User: The target is the ribosomal silencing factor RsfS from Planctomycetota.

Target sequence: MVEKQVMDNKEFAFEAAKIAAGLNCTDVKVVDLRGKSPATEFFVIATSTSARQSRTVADDIDDFAEEAGHARYGRAGYDIGRWILLDYVDVVVHVFDAESRDYYQLESLWGDAKEYAVAE

Starting minibinder: SKEKAKKSVEYYLALFEAAKEKGILDFAADALIYLLEFLDDHIDDFDDDEIDEIVDIAYDFLDYVRDKASKNIQEEIKKLVNDIIISARERRRR

Modelled complex:
Amino acid sequence: MVEKQVMDNKEFAFEAAKIAAGLNCTDVKVVDLRGKSPATEFFVIATSTSARQSRTVADDIDDFAEEAGHARYGRAGYDIGRWILLDYVDVVVHVFDAESRDYYQLESLWGDAKEYAVAE
Amino acid sequence: SKEKAKKSVEYYLALFEAAKEKGILDFAADALIYLLEFLDDHIDDFDDDEIDEIVDIAYDFLDYVRDKASKNIQEEIKKLVNDIIISARERRRR
Repeated sequence: MVEKQVMDNKEFAFEAAKIAAGLNCTDVKVVDLRGKSPATEFFVIATSTSARQSRTVADDIDDFAEEAGHARYGRAGYDIGRWILLDYVDVVVHVFDAESRDYYQLESLWGDAKEYAVAE
Repeated sequence: SKEKAKKSVEYYLALFEAAKEKGILDFAADALIYLLEFLDDHIDDFDDDEIDEIVDIAYDFLDYVRDKASKNIQEEIKKLVNDIIISARERRRR
């Protein structure tokens, strides 16, 4: 494993999404914000079935991110587990419980952005 | 770095503003809490003017939700704002 290599942001976002889908998250998407927001390039959004699952998904994504050269810059909402945010600067991962996902509809904030469904 | 921290704040602000615009005040408050927690953790990456701007946004939101959001979430935001003010003062004394 080459520690000097940093995984491409798009590839990292898709791999994070695959981890969430592989842990039985639903409605998993990658959203391409390039040209739409100066703040980040991609976000990943996934729906979990429980706070425990959300925390496990977040932990597994963060473990992968470290191996991929993407150090975590921030984490919020982990203890409550209704909306967990993992901030890797150019990629941000959101794991919601079902109620919060449906109510907030985060991806609608950038309705013009290209979306990719993952693990249909 | 200061550039990365400013990008993160911009993203958190975008979440906050969009939730507020949609009238989803509980999530707007949560986004603001996430922003304030981030700012406190990264206080050294921001100058006083940048800190004051975010604090003003928080005070404006508290005024906006005074009769709309739960007292518990308003008190949590107030506590975080106070923590940030204290952190900024401690930084200046170093």

Model: Every structure here, and every rise or fall in binding, is a computational estimate rather than a measurement.

User: Assess whether changing binder Ala5 to Glu, Ile24 to Glu and Phe27 to Tyr damages binding.

Model: It does; predicted binding suffers. In the binder's first helix, Glu5 still rests on target Tyr73 but loses a backbone hydrogen bond to it. Loop residue Ile24 lay against target Tyr103 and Tyr104, whereas Glu24 only grazes Tyr103. In the second helix, Tyr27 retains target Trp83 and Tyr104. A charge may suit the aromatic patch poorly, but the mutations aren't separable. The starting design remains the baseline.

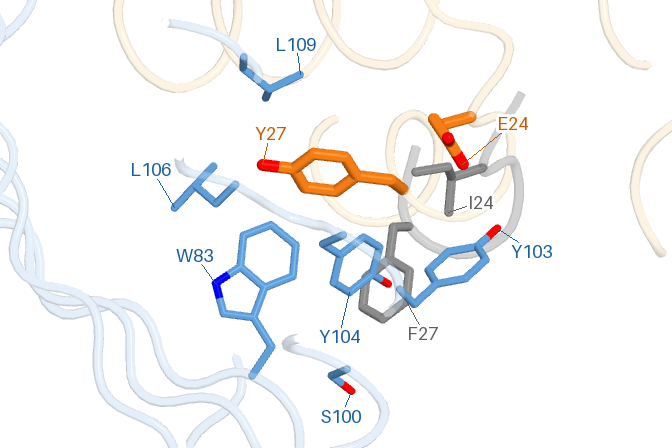
Phe27 to Tyr and Ile24 to Glu near target Trp83, Tyr103 and Tyr104, with old side chains gray, new ones orange and target residues blue. Dashes in these pictures mark polar contacts in a single prediction; the description keeps to bonds found in a majority of the models.

User: Is binding gained or reduced with Tyr11 to Phe, Ile24 to Leu and Phe27 to Ala?

Model: Sharply reduced, in the prediction. Without its hydroxyl, binder residue 11 loses the hydrogen bond to target His94, and its contacts with Ala39, Thr40 and Trp110 go too. Leu24 hardly reaches the target's tyrosines, and Ala27 gives up target Trp83. Thinner packing at several sites probably adds up.

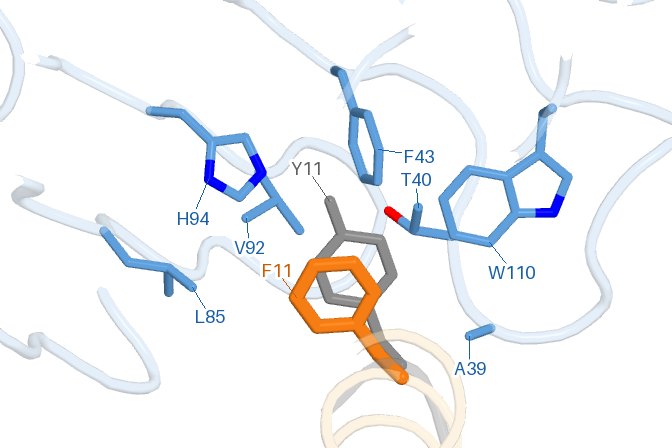
Tyr11 to Phe, with target Ala39, Thr40, His94 and Trp110.

User: I'm worried Lys22 to Gly and Phe27 to Asp might wreck binding. Should I be?

Model: Yes, binding is predicted to worsen greatly, and no reliable pose emerges. Binder Lys22 hydrogen-bonded to target Ser108, while Phe27 sat against target Trp83, Ser100 and Tyr104. Glycine can weaken a helix and aspartate is a poor substitute among aromatic rings, so either could contribute.

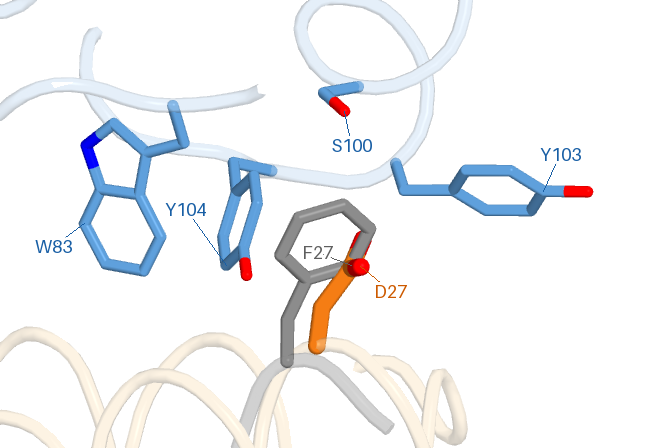
Phe27 to Asp, with target Trp83, Ser100, Tyr103 and Tyr104.

User: Describe or two the binding consequence of Ala14 to Leu, Ile24 to Asn and Ala31 to Trp.

Model: Steep decline, as modelled. Binder Leu14 settles against target Trp110, Asn24 trades target Tyr103 for a hydrogen bond to Tyr104, and Trp31 extends from target Trp83 to Ala76 and Leu85. Binder Ala18 leaves target Leu109, however. The new contacts look useful and don't explain the drop, though the added bulk may shift the helices.

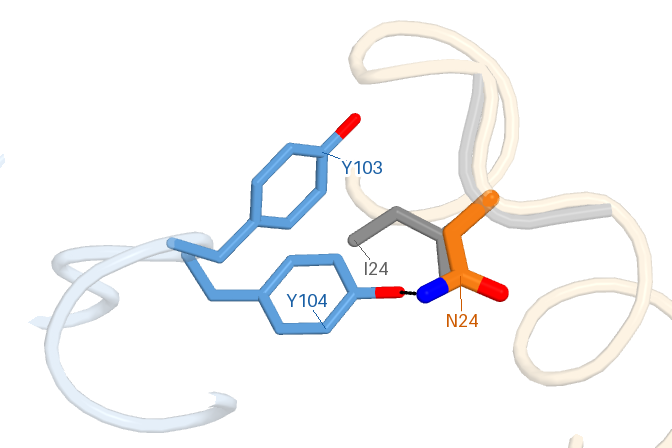
Ile24 to Asn near target Tyr103 and Tyr104, with the old binder laid onto the new pose.

User: Assess whether Ala31 to Tyr alone damages binding.

Model: It does; predicted binding suffers badly. Binder Ala31, in the second helix, touched target Trp83. Tyr31 hydrogen-bonds to that residue and reaches target Leu85, but binder Leu15 and Asp30 both lose their hold on Trp83. The large ring seems to crowd out its neighbours.

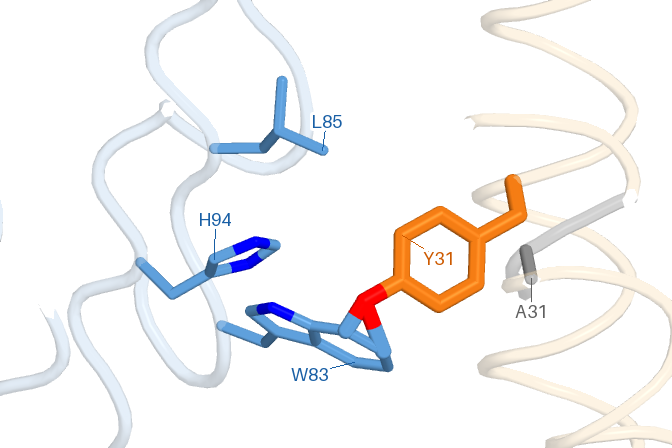
Ala31 to Tyr, with target Trp83, Leu85 and His94.

User: Is binding gained or reduced with Glu10 to Asp and Leu15 to Phe?

Model: Reduced, by the computation. The shorter Asp10 no longer reaches target Ala39. Phe15 picks up target His94 and Leu109 but drops Leu15's contact with Trp83 and its backbone hydrogen bond to Tyr104. Either first-helix mutation could be responsible.

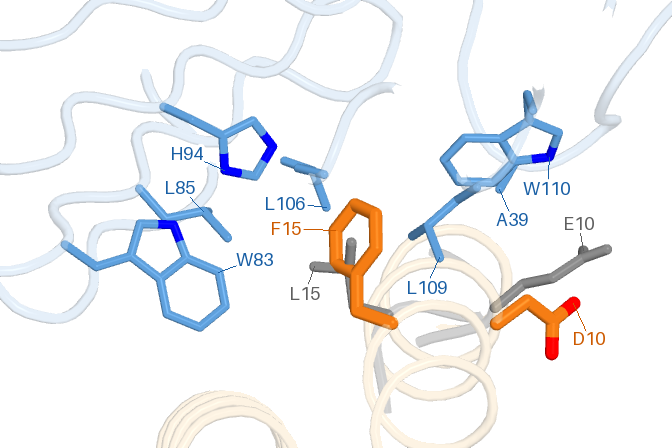
Leu15 to Phe and Glu10 to Asp, with target Ala39, Trp83, His94 and Leu109.

User: I'm worried Ala5 to Tyr might wreck binding. Should I be?

Model: No, it is predicted to enhance it. Like alanine, binder Tyr5 lies against target Tyr73, although the backbone hydrogen bond disappears and binder His42 stops packing there. A broad ring plausibly covers the target's tyrosine better than a methyl group does. This mutant becomes the baseline.

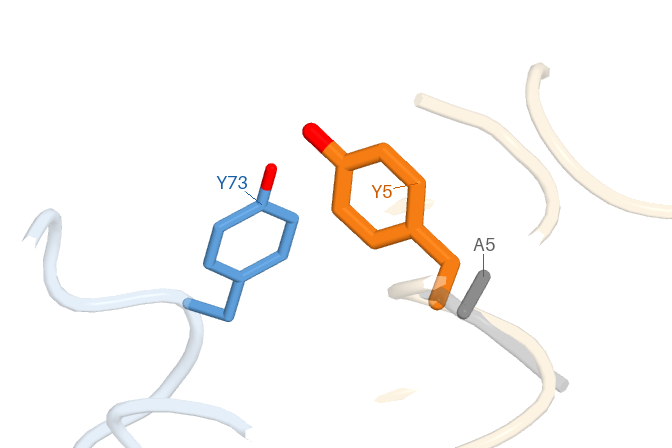
Ala5 to Tyr beside target Tyr73.

User: Briefly, what is the binding consequence of Glu37 to Phe?

Model: A predicted decline. Binder Glu37, in the second helix, only brushed target Ala76, and Phe37 finds no lasting partner. Binder His42 also loses a hydrogen bond to the backbone of target Tyr73. The ring apparently adds greasy surface with nothing to bury it against.

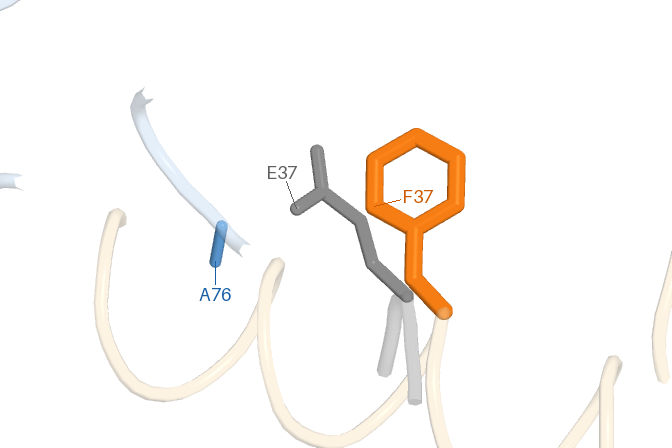
Glu37 to Phe near target Ala76.

User: Assess whether Tyr12 to Arg damages binding.

Model: It does; modelled binding suffers heavily. Binder Tyr12 lay across target Leu85 and Asp87, hydrogen-bonding to the latter. Arginine could in principle pair with that aspartate, but here it makes no stable contact, and binder Lys4, Glu10 and Lys22 lose contacts too. It seems to surrender the ring's packing for nothing in return.

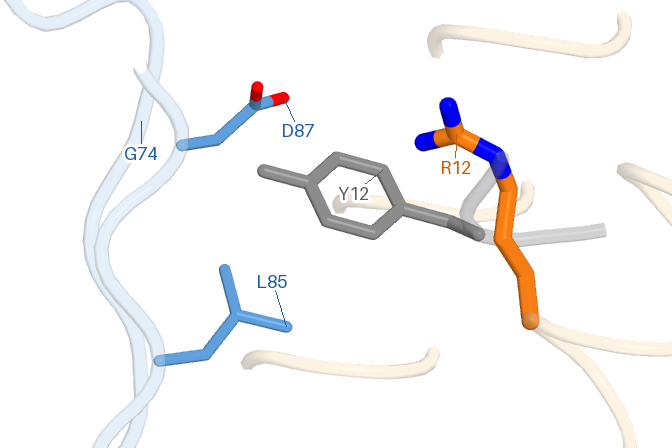
Tyr12 to Arg, with target Leu85 and Asp87.

User: Is binding gained or reduced with Lys7 to Arg, Ala14 to Glu and Lys22 to Glu?

Model: Gained, in the prediction. Binder Arg7 preserves the salt bridge to target Asp90 and adds a hydrogen bond to the backbone of Ala39. Glu14 hydrogen-bonds to target Ser37, where alanine only skimmed Trp110. Glu22 gives up the bond to target Ser108. A firmer polar grip on the target's Ser37 to Ala39 loop may outweigh that loss. All three mutations join the baseline.

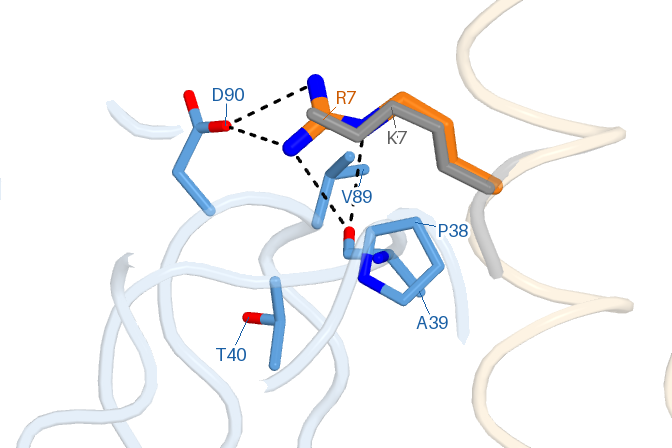
Lys7 to Arg, with target Ala39, Val89 and Asp90.

User: I'm worried Tyr11 to Arg, Ile24 to His and Glu37 to Leu might wreck binding. Should I be?

Model: Yes, predicted binding falls a long way. Binder Arg11 forms a salt bridge with target Asp87 but abandons Thr40, Val92, His94 and Trp110. His24 replaces packing on the target's two tyrosines with a hydrogen bond to Tyr104's backbone, and Leu37 holds on to nothing. Vacating the tyrosine's largely hydrophobic site is a likely cost, though not isolated.

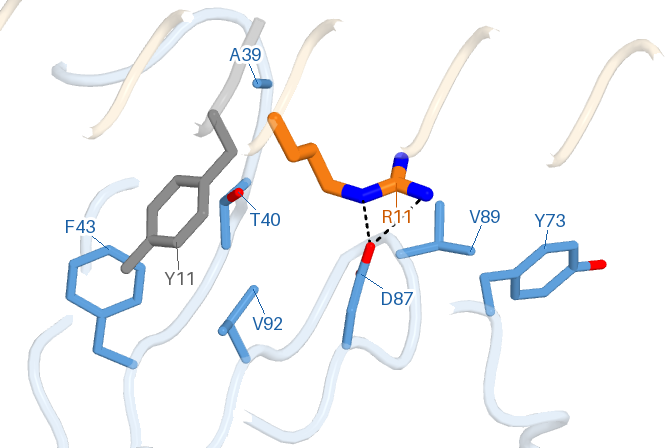
Tyr11 to Arg, with target Thr40, Asp87, Val89 and Val92.

User: Describe the binding consequence of Ser8 to Ala, Tyr11 to Phe and Tyr34 to Trp.

Model: A severe predicted decline, with no trustworthy pose. Binder Ser8 hydrogen-bonded to target Asp87, Tyr11 to His94, and Tyr34 to the backbone of Trp83. Each mutation removes a hydroxyl, so losing these bonds together may unseat the binder.

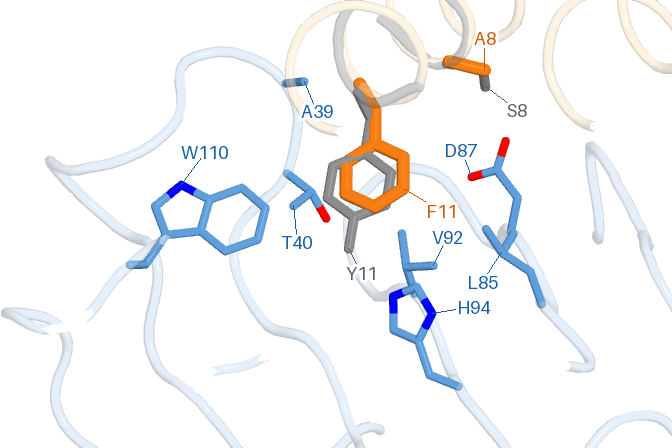
Tyr11 to Phe and Ser8 to Ala near target Asp87 and His94, with the mutant laid onto the baseline's pose.

User: Assess whether Glu10 to Leu with Tyr12 to Arg damages binding.

Model: It doesn't; predicted binding improves. Binder Leu10 covers target Pro38 and Ala39, as glutamate did, with a side chain better suited to nonpolar partners. Arg12 leaves target Leu85 but now forms a salt bridge with Asp87, and binder Tyr11 regains target Ala39. Arginine alone fared badly on the earlier baseline, so its value seems to depend on Leu10, the mutations adopted since, or both. The pair enters the baseline.

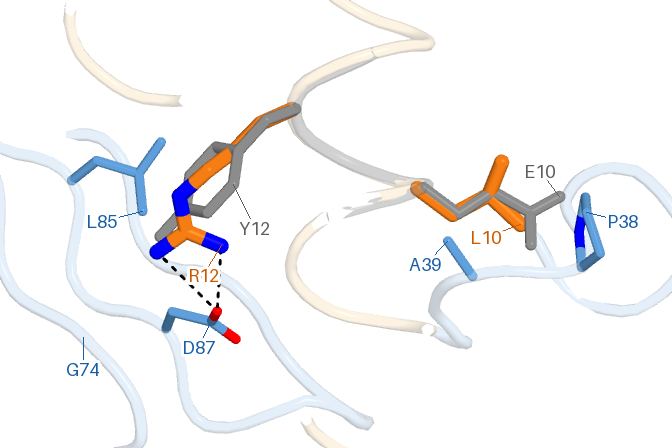
Tyr12 to Arg and Glu10 to Leu, with target Pro38, Ala39 and Asp87.

User: Is binding gained or reduced with Arg7 to Met, Leu10 to Tyr and Arg12 to Val?

Model: Greatly reduced, by the prediction, which cannot place the binder with confidence. Methionine and valine cannot make the arginines' salt bridges to target Asp90 and Asp87, and Tyr10 brings more bulk to the site by target Pro38. Losing both charge pairs is a plausible cause.

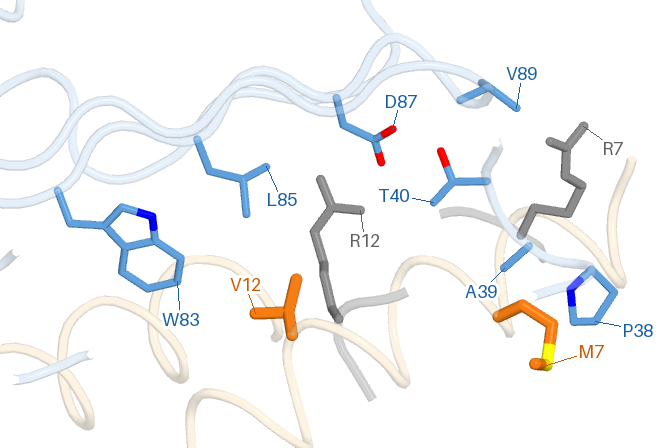
Arg7 to Met and Arg12 to Val, with target Ala39, Asp87 and Val89.

User: I'm worried Arg7 to Gln, Tyr11 to Phe and Ala31 to Ile might wreck binding. Should I be?

Model: Yes, binding is predicted to be much weaker, and the binder sits differently. Gln7 touches target Pro38 instead of pairing with Asp90. Phe11 retains only target Ala39 and Trp110, and Ile31 grazes target Ala76 rather than Trp83. The lost polar links may have helped fix the binder's orientation.

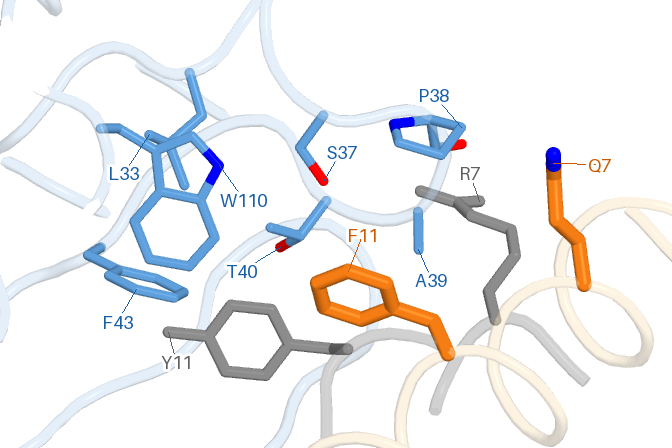
Tyr11 to Phe and Arg7 to Gln, with target Pro38, Ala39 and Trp110.

User: Sum up the binding consequence of Leu15 to Gln, Tyr34 to Asp and Phe38 to Tyr.

Model: A large computed decline, without a dependable pose. Binder Leu15 nestled against target Trp83 and Trp110, Tyr34 spanned target Ala76, Gly77, Trp83 and Leu85, and Phe38 lay on target Gly74. All three replacements are more polar, which probably suits this hydrophobic surface poorly.

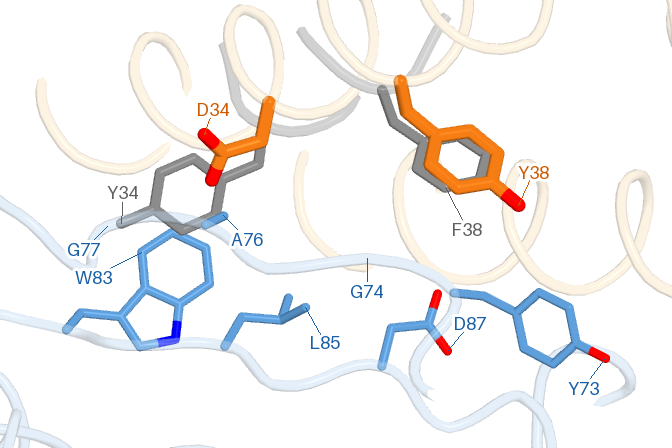
Tyr34 to Asp and Phe38 to Tyr, with target Gly74, Ala76, Trp83 and Leu85.

User: Assess whether Arg7 to Gln with Ala19 to Gln damages binding.

Model: It does; predicted binding drops steeply, and the pose becomes uncertain. Neutral Gln7 cannot reproduce the salt bridge to target Asp90. Binder Ala19 was only just touching target Leu109, so the arginine is the likelier loss, although a larger residue at 19 could also clash.

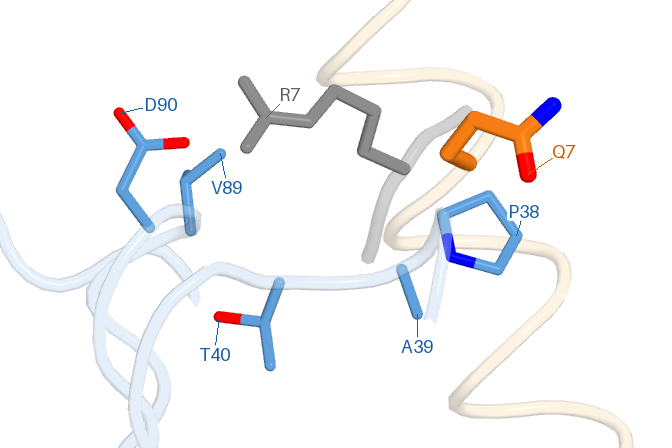
Arg7 to Gln, with target Ala39, Val89 and Asp90.

User: Is binding gained or reduced with Tyr34 to Ile?

Model: Reduced, as modelled. Binder Ile34 still meets target Ala76 and Trp83, but loses Gly77, Leu85 and the hydrogen bond to Trp83's backbone. Hydrophobicity alone seems insufficient without tyrosine's reach and hydroxyl, so Tyr34 stays.

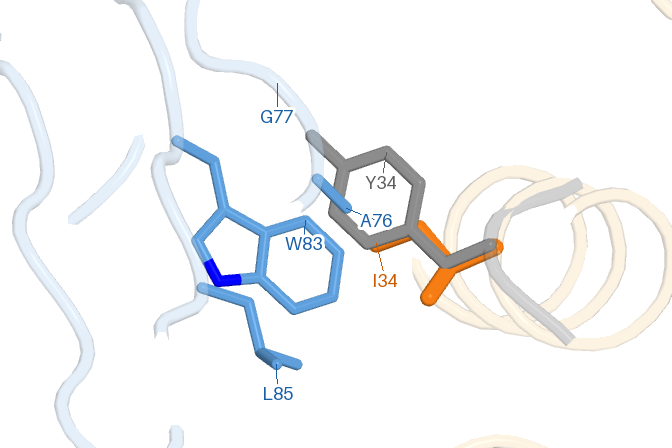
Tyr34 to Ile, with target Ala76, Gly77, Trp83 and Leu85.

User: Which design comes out best, and what does this target want?

Model: The best carries Ala5 to Tyr, Lys7 to Arg, Glu10 to Leu, Tyr12 to Arg, Ala14 to Glu and Lys22 to Glu. It is predicted to bind far better than the start, with a confidently modelled interface.

Final sequence: SKEKYKRSVLYRLELFEAAKEEGILDFAADALIYLLEFLDDHIDDFDDDEIDEIVDIAYDFLDYVRDKASKNIQEEIKKLVNDIIISARERRRR

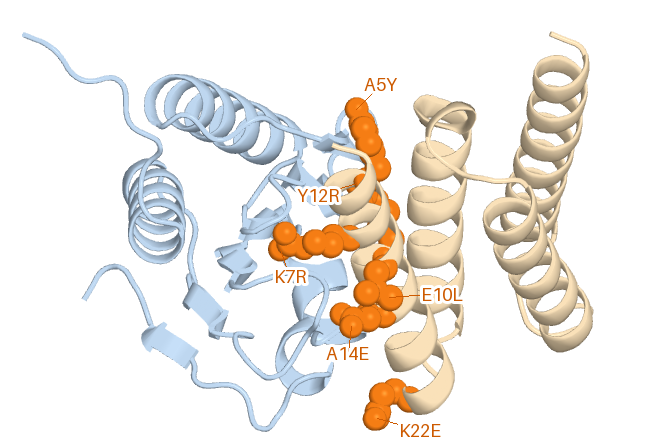
The final complex, with the target pale blue, the binder pale orange and the side chains that differ from the start as orange spheres.

The predictions favor a hydrophobic centre with polar anchors around it. Binder Tyr11 sits among target Val92, His94 and Trp110, and binder Tyr34 lies over target Trp83 and Leu85, each supplying a ring and a hydrogen bond. Nonpolar binder Leu15, Ile24 and Phe27 cover target Trp83, Trp110, Tyr103 and Tyr104, while Tyr5 gives target Tyr73 an aromatic partner.

Along the first helix, they favor binder Arg7 against target Asp90, Ser8 bonding to Asp87, Leu10 on Pro38 and Ala39, and Glu14 at Ser37. Binder Arg12 also pairs with Asp87, but helps only as part of this combination, if at all. Many of these preferences come from grouped mutations, so individual credit is uncertain.

The predictions argue against bulk at binder position 31, hydrophobic residues at 37, polar replacements at 15, 24 or 27, removing the positive charge at 7, and replacing either Tyr11 or Tyr34.